Interviewer: The target is a DUF2922 domain-containing protein from Bacilli: MTSVLEMKFEAANGKILTLSLNDPKPNLTSTDVSNAMQMIINQDVFHLDGAPLAGVKQARLIDKTITDIL

The starting antibody Fv, with heavy (HC) and light (LC) chains each numbered sequentially, is: VH: EVQLVESGGGLVQPGGSLRLSCAASGFTFTGLNFHWVRQAPGKGLEWVAYILDMLGYISYADSVKGRFTISADTSKNTAYLQMNSLRAEDTAVYYCARGNHKEFKKIPDDFLYALSYWGQGTLVTVSS VL: DIQMTQSPSSLSASVGDRVTITCRASQSDDDYFAWYQQKPGKAPKLLIYSASNLASGVPSRFSGSRSGTDFTLTISSLQPEDFATYYCQQKYGSLLTFGQGTKVEIK

Predicted complex (target, then binder):
Amino acid sequence: MTSVLEMKFEAANGKILTLSLNDPKPNLTSTDVSNAMQMIINQDVFHLDGAPLAGVKQARLIDKTITDIL
Amino acid sequence: EVQLVESGGGLVQPGGSLRLSCAASGFTFTGLNFHWVRQAPGKGLEWVAYILDMLGYISYADSVKGRFTISADTSKNTAYLQMNSLRAEDTAVYYCARGNHKEFKKIPDDFLYALSYWGQGTLVTVSS
Amino acid sequence: DIQMTQSPSSLSASVGDRVTITCRASQSDDDYFAWYQQKPGKAPKLLIYSASNLASGVPSRFSGSRSGTDFTLTISSLQPEDFATYYCQQKYGSLLTFGQGTKVEIK
Repeated sequence: MTSVLEMKFEAANGKILTLSLNDPKPNLTSTDVSNAMQMIINQDVFHLDGAPLAGVKQARLIDKTITDIL
Repeated sequence: EVQLVESGGGLVQPGGSLRLSCAASGFTFTGLNFHWVRQAPGKGLEWVAYILDMLGYISYADSVKGRFTISADTSKNTAYLQMNSLRAEDTAVYYCARGNHKEFKKIPDDFLYALSYWGQGTLVTVSS
Repeated sequence: DIQMTQSPSSLSASVGDRVTITCRASQSDDDYFAWYQQKPGKAPKLLIYSASNLASGVPSRFSGSRSGTDFTLTISSLQPEDFATYYCQQKYGSLLTFGQGTKVEIK
């Protein structure tokens, strides 16, 4: 089983930037993720088409299980 | 002036422990990511571990899982590598590296995985 | 488990030669690729990021390309300062892997 933490940010121009991290630590809370995403926004290191990140849009933990049937 | 400075290398017997430090200075932001990469004498590069401190996000190479622990202290802008149960094959120069690409394209994967900054390395020798 | 095969392991070339180094990945999912140069006694230096983007300060004679699972570093006209060892790097999932290295020597 593999997992991905998908974090979506809204830039000031309305565009969406996605940061994905494979196999994040277990037991991350919504508060942990929200605080980390706000810290990323505050560092002002990621821009889309010249626009800075402005807000948190969405975060998801995506789990993938592959079962061989043949 | 951006710098990464490793310390803590030395001679240690098999089964012993060492703790490496990587002090970062001159960066415009702190606490995002640190990598450890090692190079055995006369050999190629081997990635060891990385940490994205803000989420406690950590990944290890299989060769060191269960024996090495990466950590960071954001207040000191310093990463650590605790190495336990050392083996002869762990003998290497250990580099600290940080992905921070200052180009026009600030894409998350470039920032995390393109190792733009490297320290000078610290030698770990595991020998009887 | 991801495996990378870097070839050749070494090559001899003259100043002015075109040099090509290849890394082959065993899988082609959303991977991240970079190329590094290392001179003896020095830390590696980033050359190419995201498979084809030239890092700041790197001469334009260096280029990177991708075709499927094959990643190529090209030096269009080898210079004296280019004699070094070159490494590819892949990120797949949570893991990073370096190729075995290619030593470029003066002929």

Designer: Every structure and binding effect here is a model's prediction, presumably sensible, but unmeasured.

Interviewer: What does changing HC leucine 55 to glutamine do? The leucine rests against target Met7 and Ala36.

Designer: Predicted affinity decreases sharply. The variant cannot be placed reliably, perhaps because a polar amide suits this hydrophobic patch poorly.

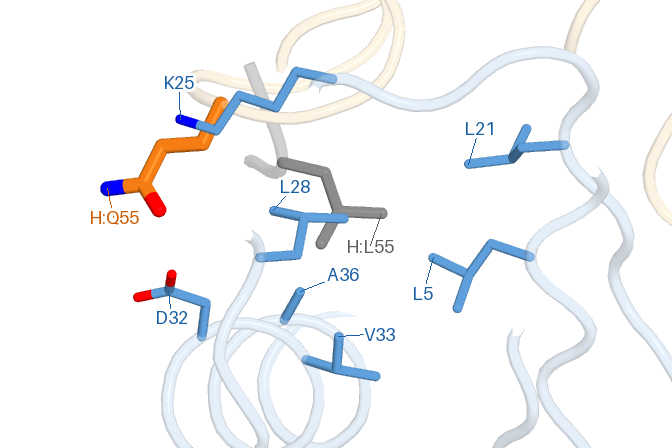
HC leucine 55 to glutamine, overlaid on the earlier pose near target Leu28 and Ala36, with the old side chain gray, the new orange and target residues blue. The close-ups each come from a single predicted structure, whose polar contacts are dashed; the discussion ignores those that don't recur across predictions.

Interviewer: And HC tyrosine 57 to leucine? The tyrosine contacts target Leu21, Asn22 and Pro24, and hydrogen-bonds to Asn22's backbone.

Designer: That is a far poorer predicted binder, with no dependable binding mode. Leucine probably cannot replace the broad ring and its hydroxyl.

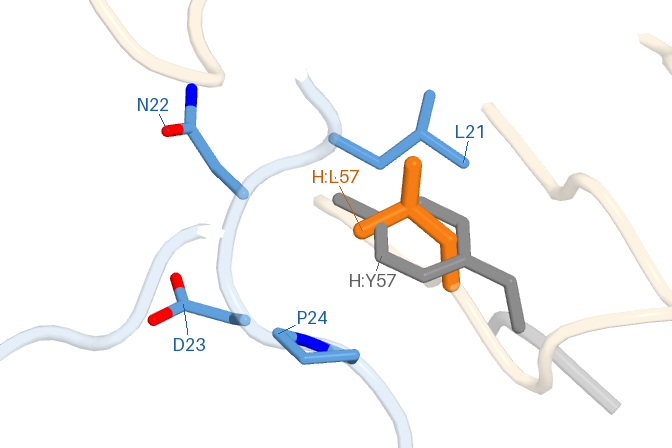
HC tyrosine 57 to leucine, beside target Leu21, Asn22 and Pro24.

Interviewer: What about HC methionine 54 to isoleucine with LC glycine 93 to arginine? The methionine meets target Ala36, Met39 and Ile40; the glycine grazes target Asn22.

Designer: Predicted affinity increases, making this the best design so far. HC Ile54 keeps those helix contacts. LC Arg93 touches target Thr2 and Asn22, hydrogen-bonds to Ser3's backbone and forms a salt bridge with Asp23. Either the less flexible isoleucine or the new polar contacts could be responsible.

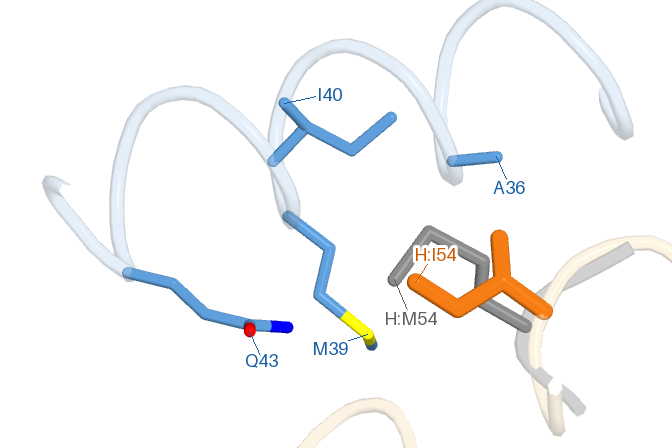
HC methionine 54 to isoleucine, beside target Ala36, Met39 and Ile40.

Interviewer: From there, HC leucine 55 to isoleucine plus HC tyrosine 57 to phenylalanine? The leucine now meets target Leu28, Asp32, Val33 and Ala36; the tyrosine's contacts are unchanged.

Designer: The pair badly underperforms in silico, leaving its placement uncertain. Altered branching, the missing hydroxyl or both may be the cause.

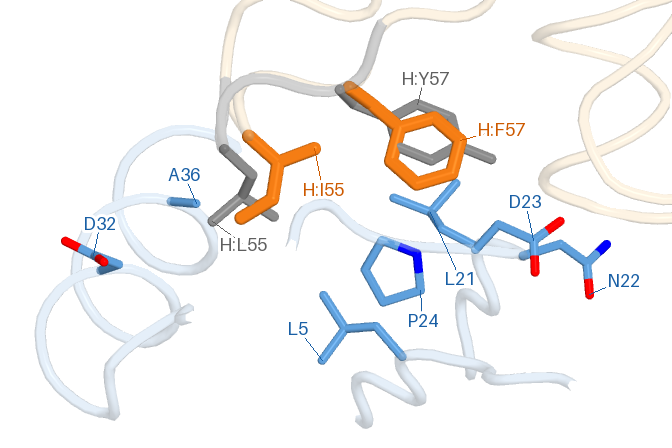
HC leucine 55 to isoleucine and tyrosine 57 to phenylalanine, near target Leu21, Asn22 and Ala36.

Interviewer: How about HC lysine 105 to valine with LC arginine 93 to glycine? The lysine has no stable partner, while the arginine has that salt bridge to target Asp23.

Designer: The predicted effect is positive, and both changes are kept. HC Val105 forms backbone-to-backbone hydrogen bonds with target Val45 and His47 and nestles against Val45 and Phe46. LC Gly93 again just brushes target Asn22. Valine favors an extended backbone, which may help this pairing, though its effect is not isolated. The salt bridge appears dispensable here.

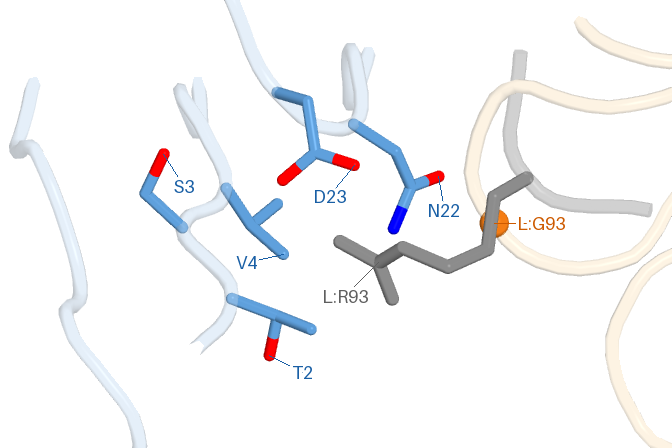
LC arginine 93 to glycine, near target Thr2, Ser3, Asn22 and Asp23.

Interviewer: And HC glycine 56 to proline? The glycine only skims target Lys25.

Designer: It is predicted to be advantageous and joins the best design so far. Proline makes equally little contact, but backbone hydrogen bonds appear between HC Leu55 and target Lys25, and between HC Thr30 and target Gln43, while HC Leu55 leaves target Met7. Proline may stiffen the loop in a useful shape.

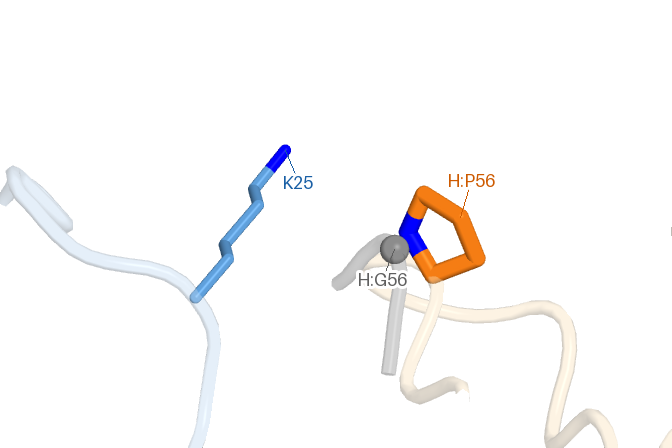
HC glycine 56 to proline, beside target Lys25.

Interviewer: What of HC leucine 55 to valine? Besides that hydrogen bond, the leucine contacts target Leu28 and Ala36.

Designer: Predicted affinity decreases steeply. Valine retains only target Leu28, and is probably too short to reach the helix as well.

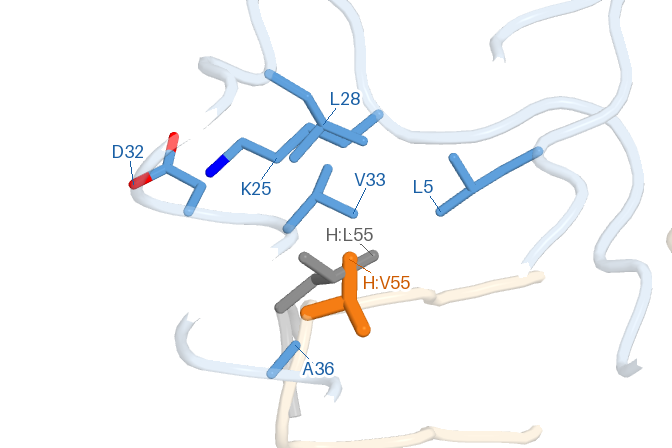
HC leucine 55 to valine, near target Lys25, Leu28 and Ala36.

Interviewer: HC Phe29 leans on target Val45. What does phenylalanine 29 to threonine do?

Designer: It is predicted to be tolerated, with no gain, so it is not kept. Threonine hardly reaches target Gln43 and Val45, suggesting the ring contributes little.

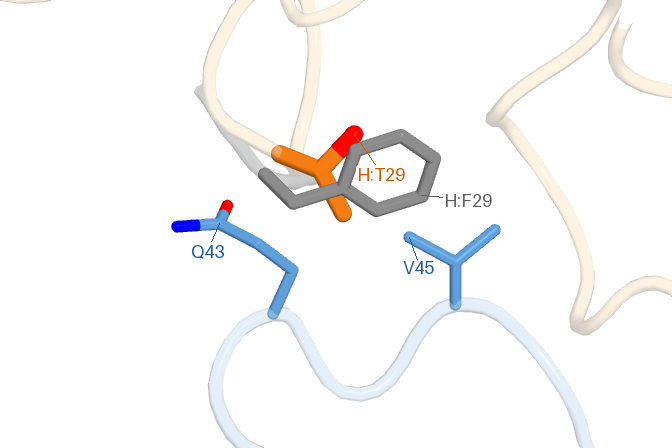
HC phenylalanine 29 to threonine, beside target Gln43 and Val45.

Interviewer: And HC phenylalanine 29 to isoleucine, at target Val45, with HC tyrosine 57 to aspartate, at target Leu21, Asn22 and Pro24?

Designer: This is a poorer predicted binder. HC Ile29 holds its contact, but HC Asp57 keeps only target Leu21 and loses the hydrogen bond. A short, charged replacement for the ring seems the likelier cause.

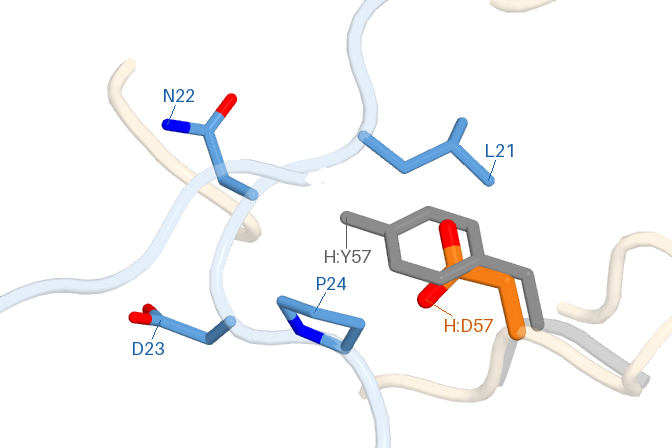
HC tyrosine 57 to aspartate, beside target Leu21, Asn22 and Pro24.

Interviewer: What about HC leucine 55 to arginine, where leucine meets target Lys25, Leu28 and Ala36?

Designer: The predicted effect is strongly negative, and no trustworthy arrangement emerges. A long, charged side chain probably fits this largely nonpolar spot badly.

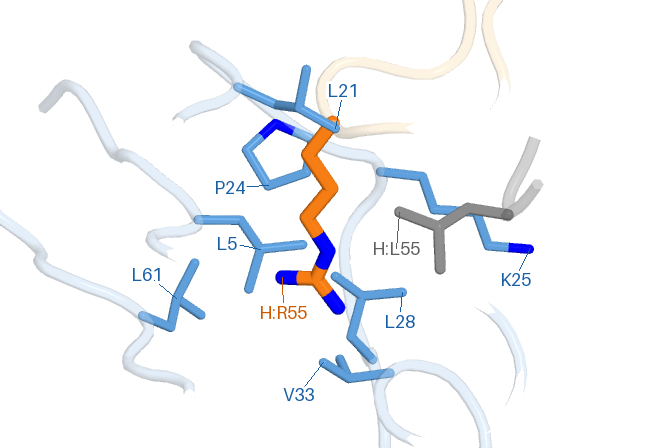
HC leucine 55 to arginine, overlaid on the earlier pose near target Lys25, Leu28 and Val33.

Interviewer: Take HC threonine 30 to arginine with HC phenylalanine 111 to leucine. The threonine has a backbone hydrogen bond with target Gln43; the phenylalanine touches target Val45 and Phe46.

Designer: Predicted affinity is essentially unchanged, and neither is adopted. HC Arg30 preserves the bond, which plausibly needs no particular side chain. HC Leu111 still touches target Phe46, which may suffice.

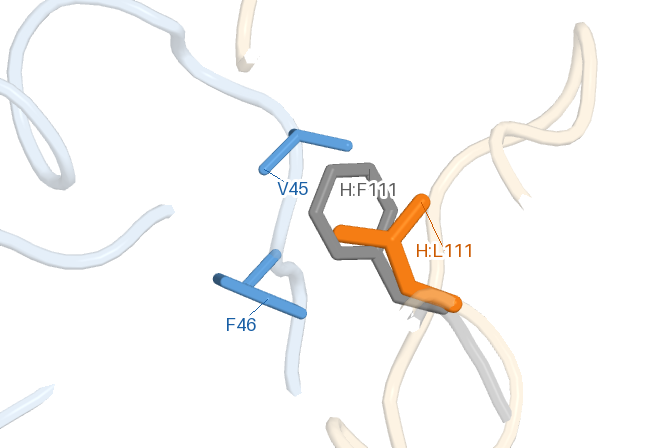
HC phenylalanine 111 to leucine, beside target Val45 and Phe46.

Interviewer: And HC leucine 32 to methionine with LC aspartate 30 to arginine? The leucine lies against target Gln43 and Val45; the aspartate has no lasting contact.

Designer: Together they are predicted to be very damaging. The binding geometry is too uncertain for contacts to say whether altered packing or charge reversal is responsible.

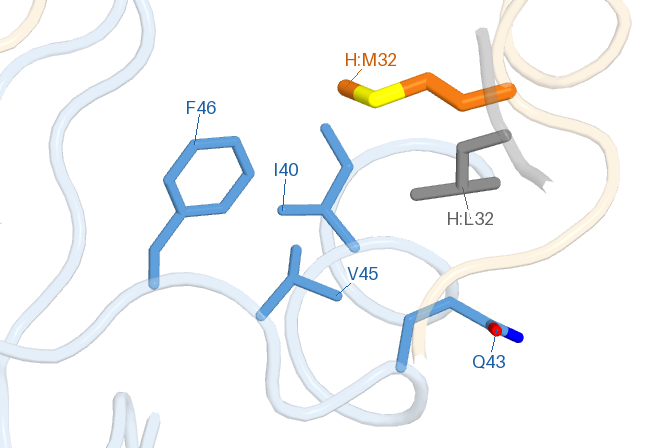
HC leucine 32 to methionine, near target Gln43 and Val45.

Interviewer: How do HC phenylalanine 29 to tyrosine and HC phenylalanine 104 to asparagine fare? Those rings touch target Val45 and His47, respectively.

Designer: The predicted effect is neutral, so the best design so far stands. HC Tyr29 keeps its contact, while HC Asn104 has no consistent partner, suggesting that ring is dispensable.

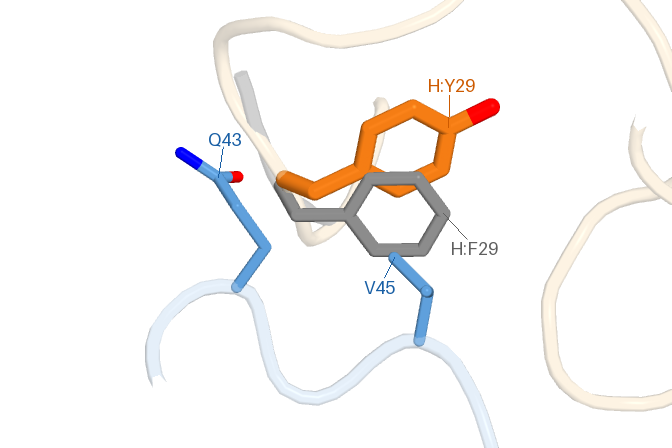
HC phenylalanine 29 to tyrosine, beside target Gln43 and Val45.

Interviewer: What about HC phenylalanine 104 to glutamine, at target His47, with HC proline 108 to isoleucine, at target Leu17, Leu19 and Phe46?

Designer: Predicted affinity decreases greatly. HC Gln104 brushes target His47, Asp49 and Gly50, and HC Ile108 keeps proline's partners, so contacts explain little. Losing proline's constraint on the loop may matter.

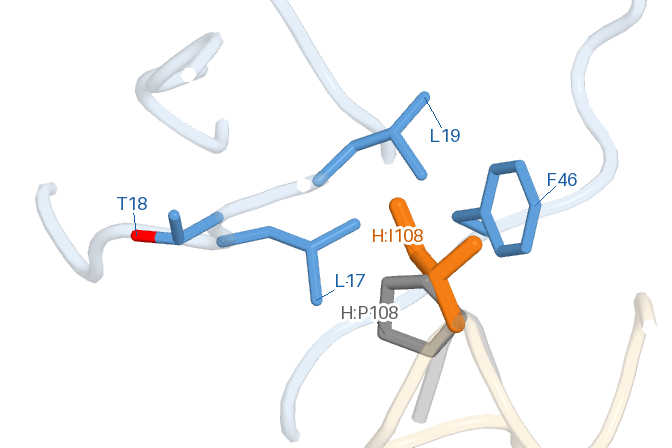
HC proline 108 to isoleucine, beside target Leu17, Leu19 and Phe46.

Interviewer: And HC leucine 32 to isoleucine with HC valine 105 to lysine? The leucine contacts target Gln43 and Val45; the valine pairs with the target backbone at Val45 and His47.

Designer: That variant underperforms severely in silico. The binder shifts, HC Ile32 disengages, and HC Lys105 merely grazes target Asp49. Losing both holds on this loop probably explains it.

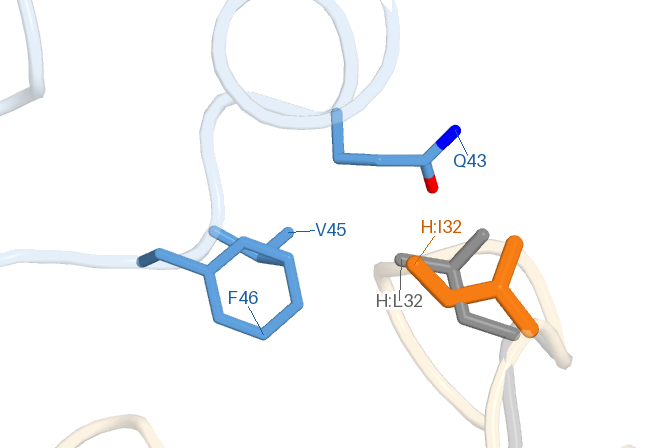
HC leucine 32 to isoleucine, near target Gln43, Val45 and Phe46.

Interviewer: Consider HC leucine 55 to tyrosine, at target Lys25, Leu28 and Ala36, with HC phenylalanine 111 to valine, at target Val45 and Phe46.

Designer: The predicted effect is negative, and the binder sits differently. HC Tyr55 touches target Leu21 and pairs backbones with Ser20, while HC Val111 loses contact. Tyrosine may be too bulky for the original site, and valine too short for its own.

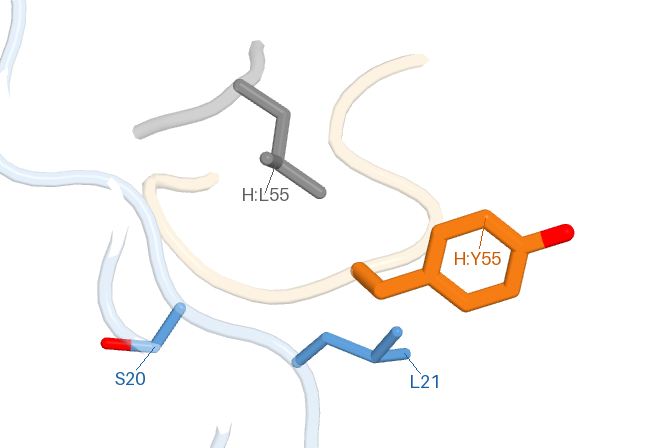
HC leucine 55 to tyrosine, near target Ser20 and Leu21, with the old binder overlaid on the new pose.

Interviewer: And LC lysine 91 to histidine? The lysine hydrogen-bonds to target Asn22.

Designer: It is a much poorer predicted binder. Histidine finds no stable partner, probably lacking lysine's reach. The binder shifts, separating HC Phe29 from target Val45 and breaking HC Thr30's bond to target Gln43.

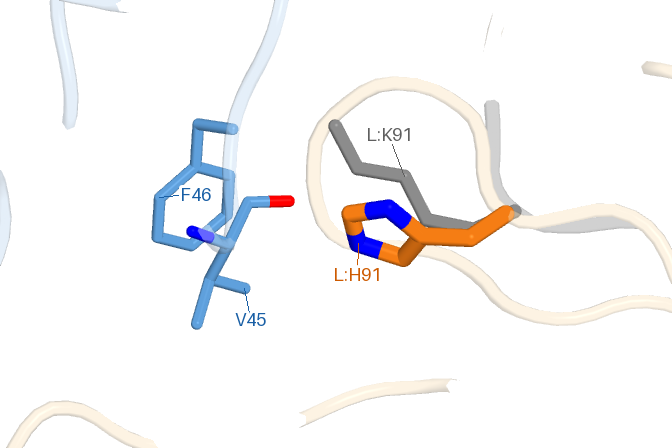
LC lysine 91 to histidine, with target Val45 and Phe46 drawn and the old binder overlaid on the new pose.

Interviewer: Which design is best overall?

Designer: The one carrying HC methionine 54 to isoleucine, HC glycine 56 to proline and HC lysine 105 to valine. It is a far better predicted binder than the start, with a confidently modelled interface: VH: EVQLVESGGGLVQPGGSLRLSCAASGFTFTGLNFHWVRQAPGKGLEWVAYILDILPYISYADSVKGRFTISADTSKNTAYLQMNSLRAEDTAVYYCARGNHKEFVKIPDDFLYALSYWGQGTLVTVSS VL: DIQMTQSPSSLSASVGDRVTITCRASQSDDDYFAWYQQKPGKAPKLLIYSASNLASGVPSRFSGSRSGTDFTLTISSLQPEDFATYYCQQKYGSLLTFGQGTKVEIK

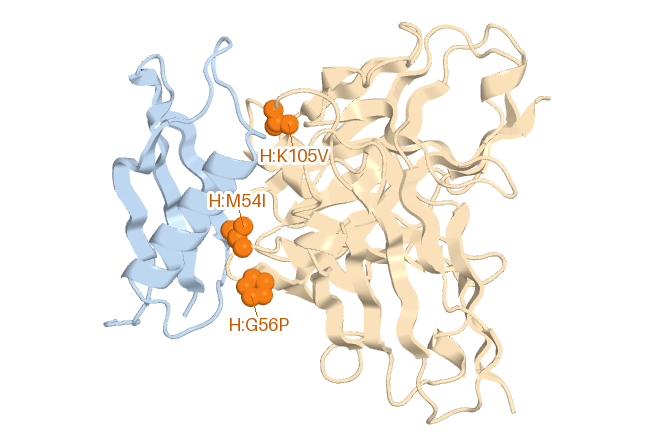
The final complex, target pale blue and binder pale orange, with side chains that differ from the start as orange spheres.

Interviewer: So what does this target want from a binder?

Designer: The predictions favor closely fitted hydrophobic side chains: HC Ile54 and Leu55 against the target helix around Ala36, and HC Leu32, Val105, Pro108 and Phe111 around target Val45 and Phe46. They also favor backbone pairing at HC Val105, proline at HC 56, and hydrogen bonds to target Asn22 from the aromatic HC Tyr57 and the long LC Lys91.

HC 29 and 30 look permissive, and leucine seems acceptable at HC 111. The predictions argue against replacing HC Leu55, HC Tyr57 or LC Lys91 and, less certainly because those changes come in pairs, against disturbing HC Leu32, Val105 or Pro108. Hydrophobicity alone appears insufficient: length and branching matter too.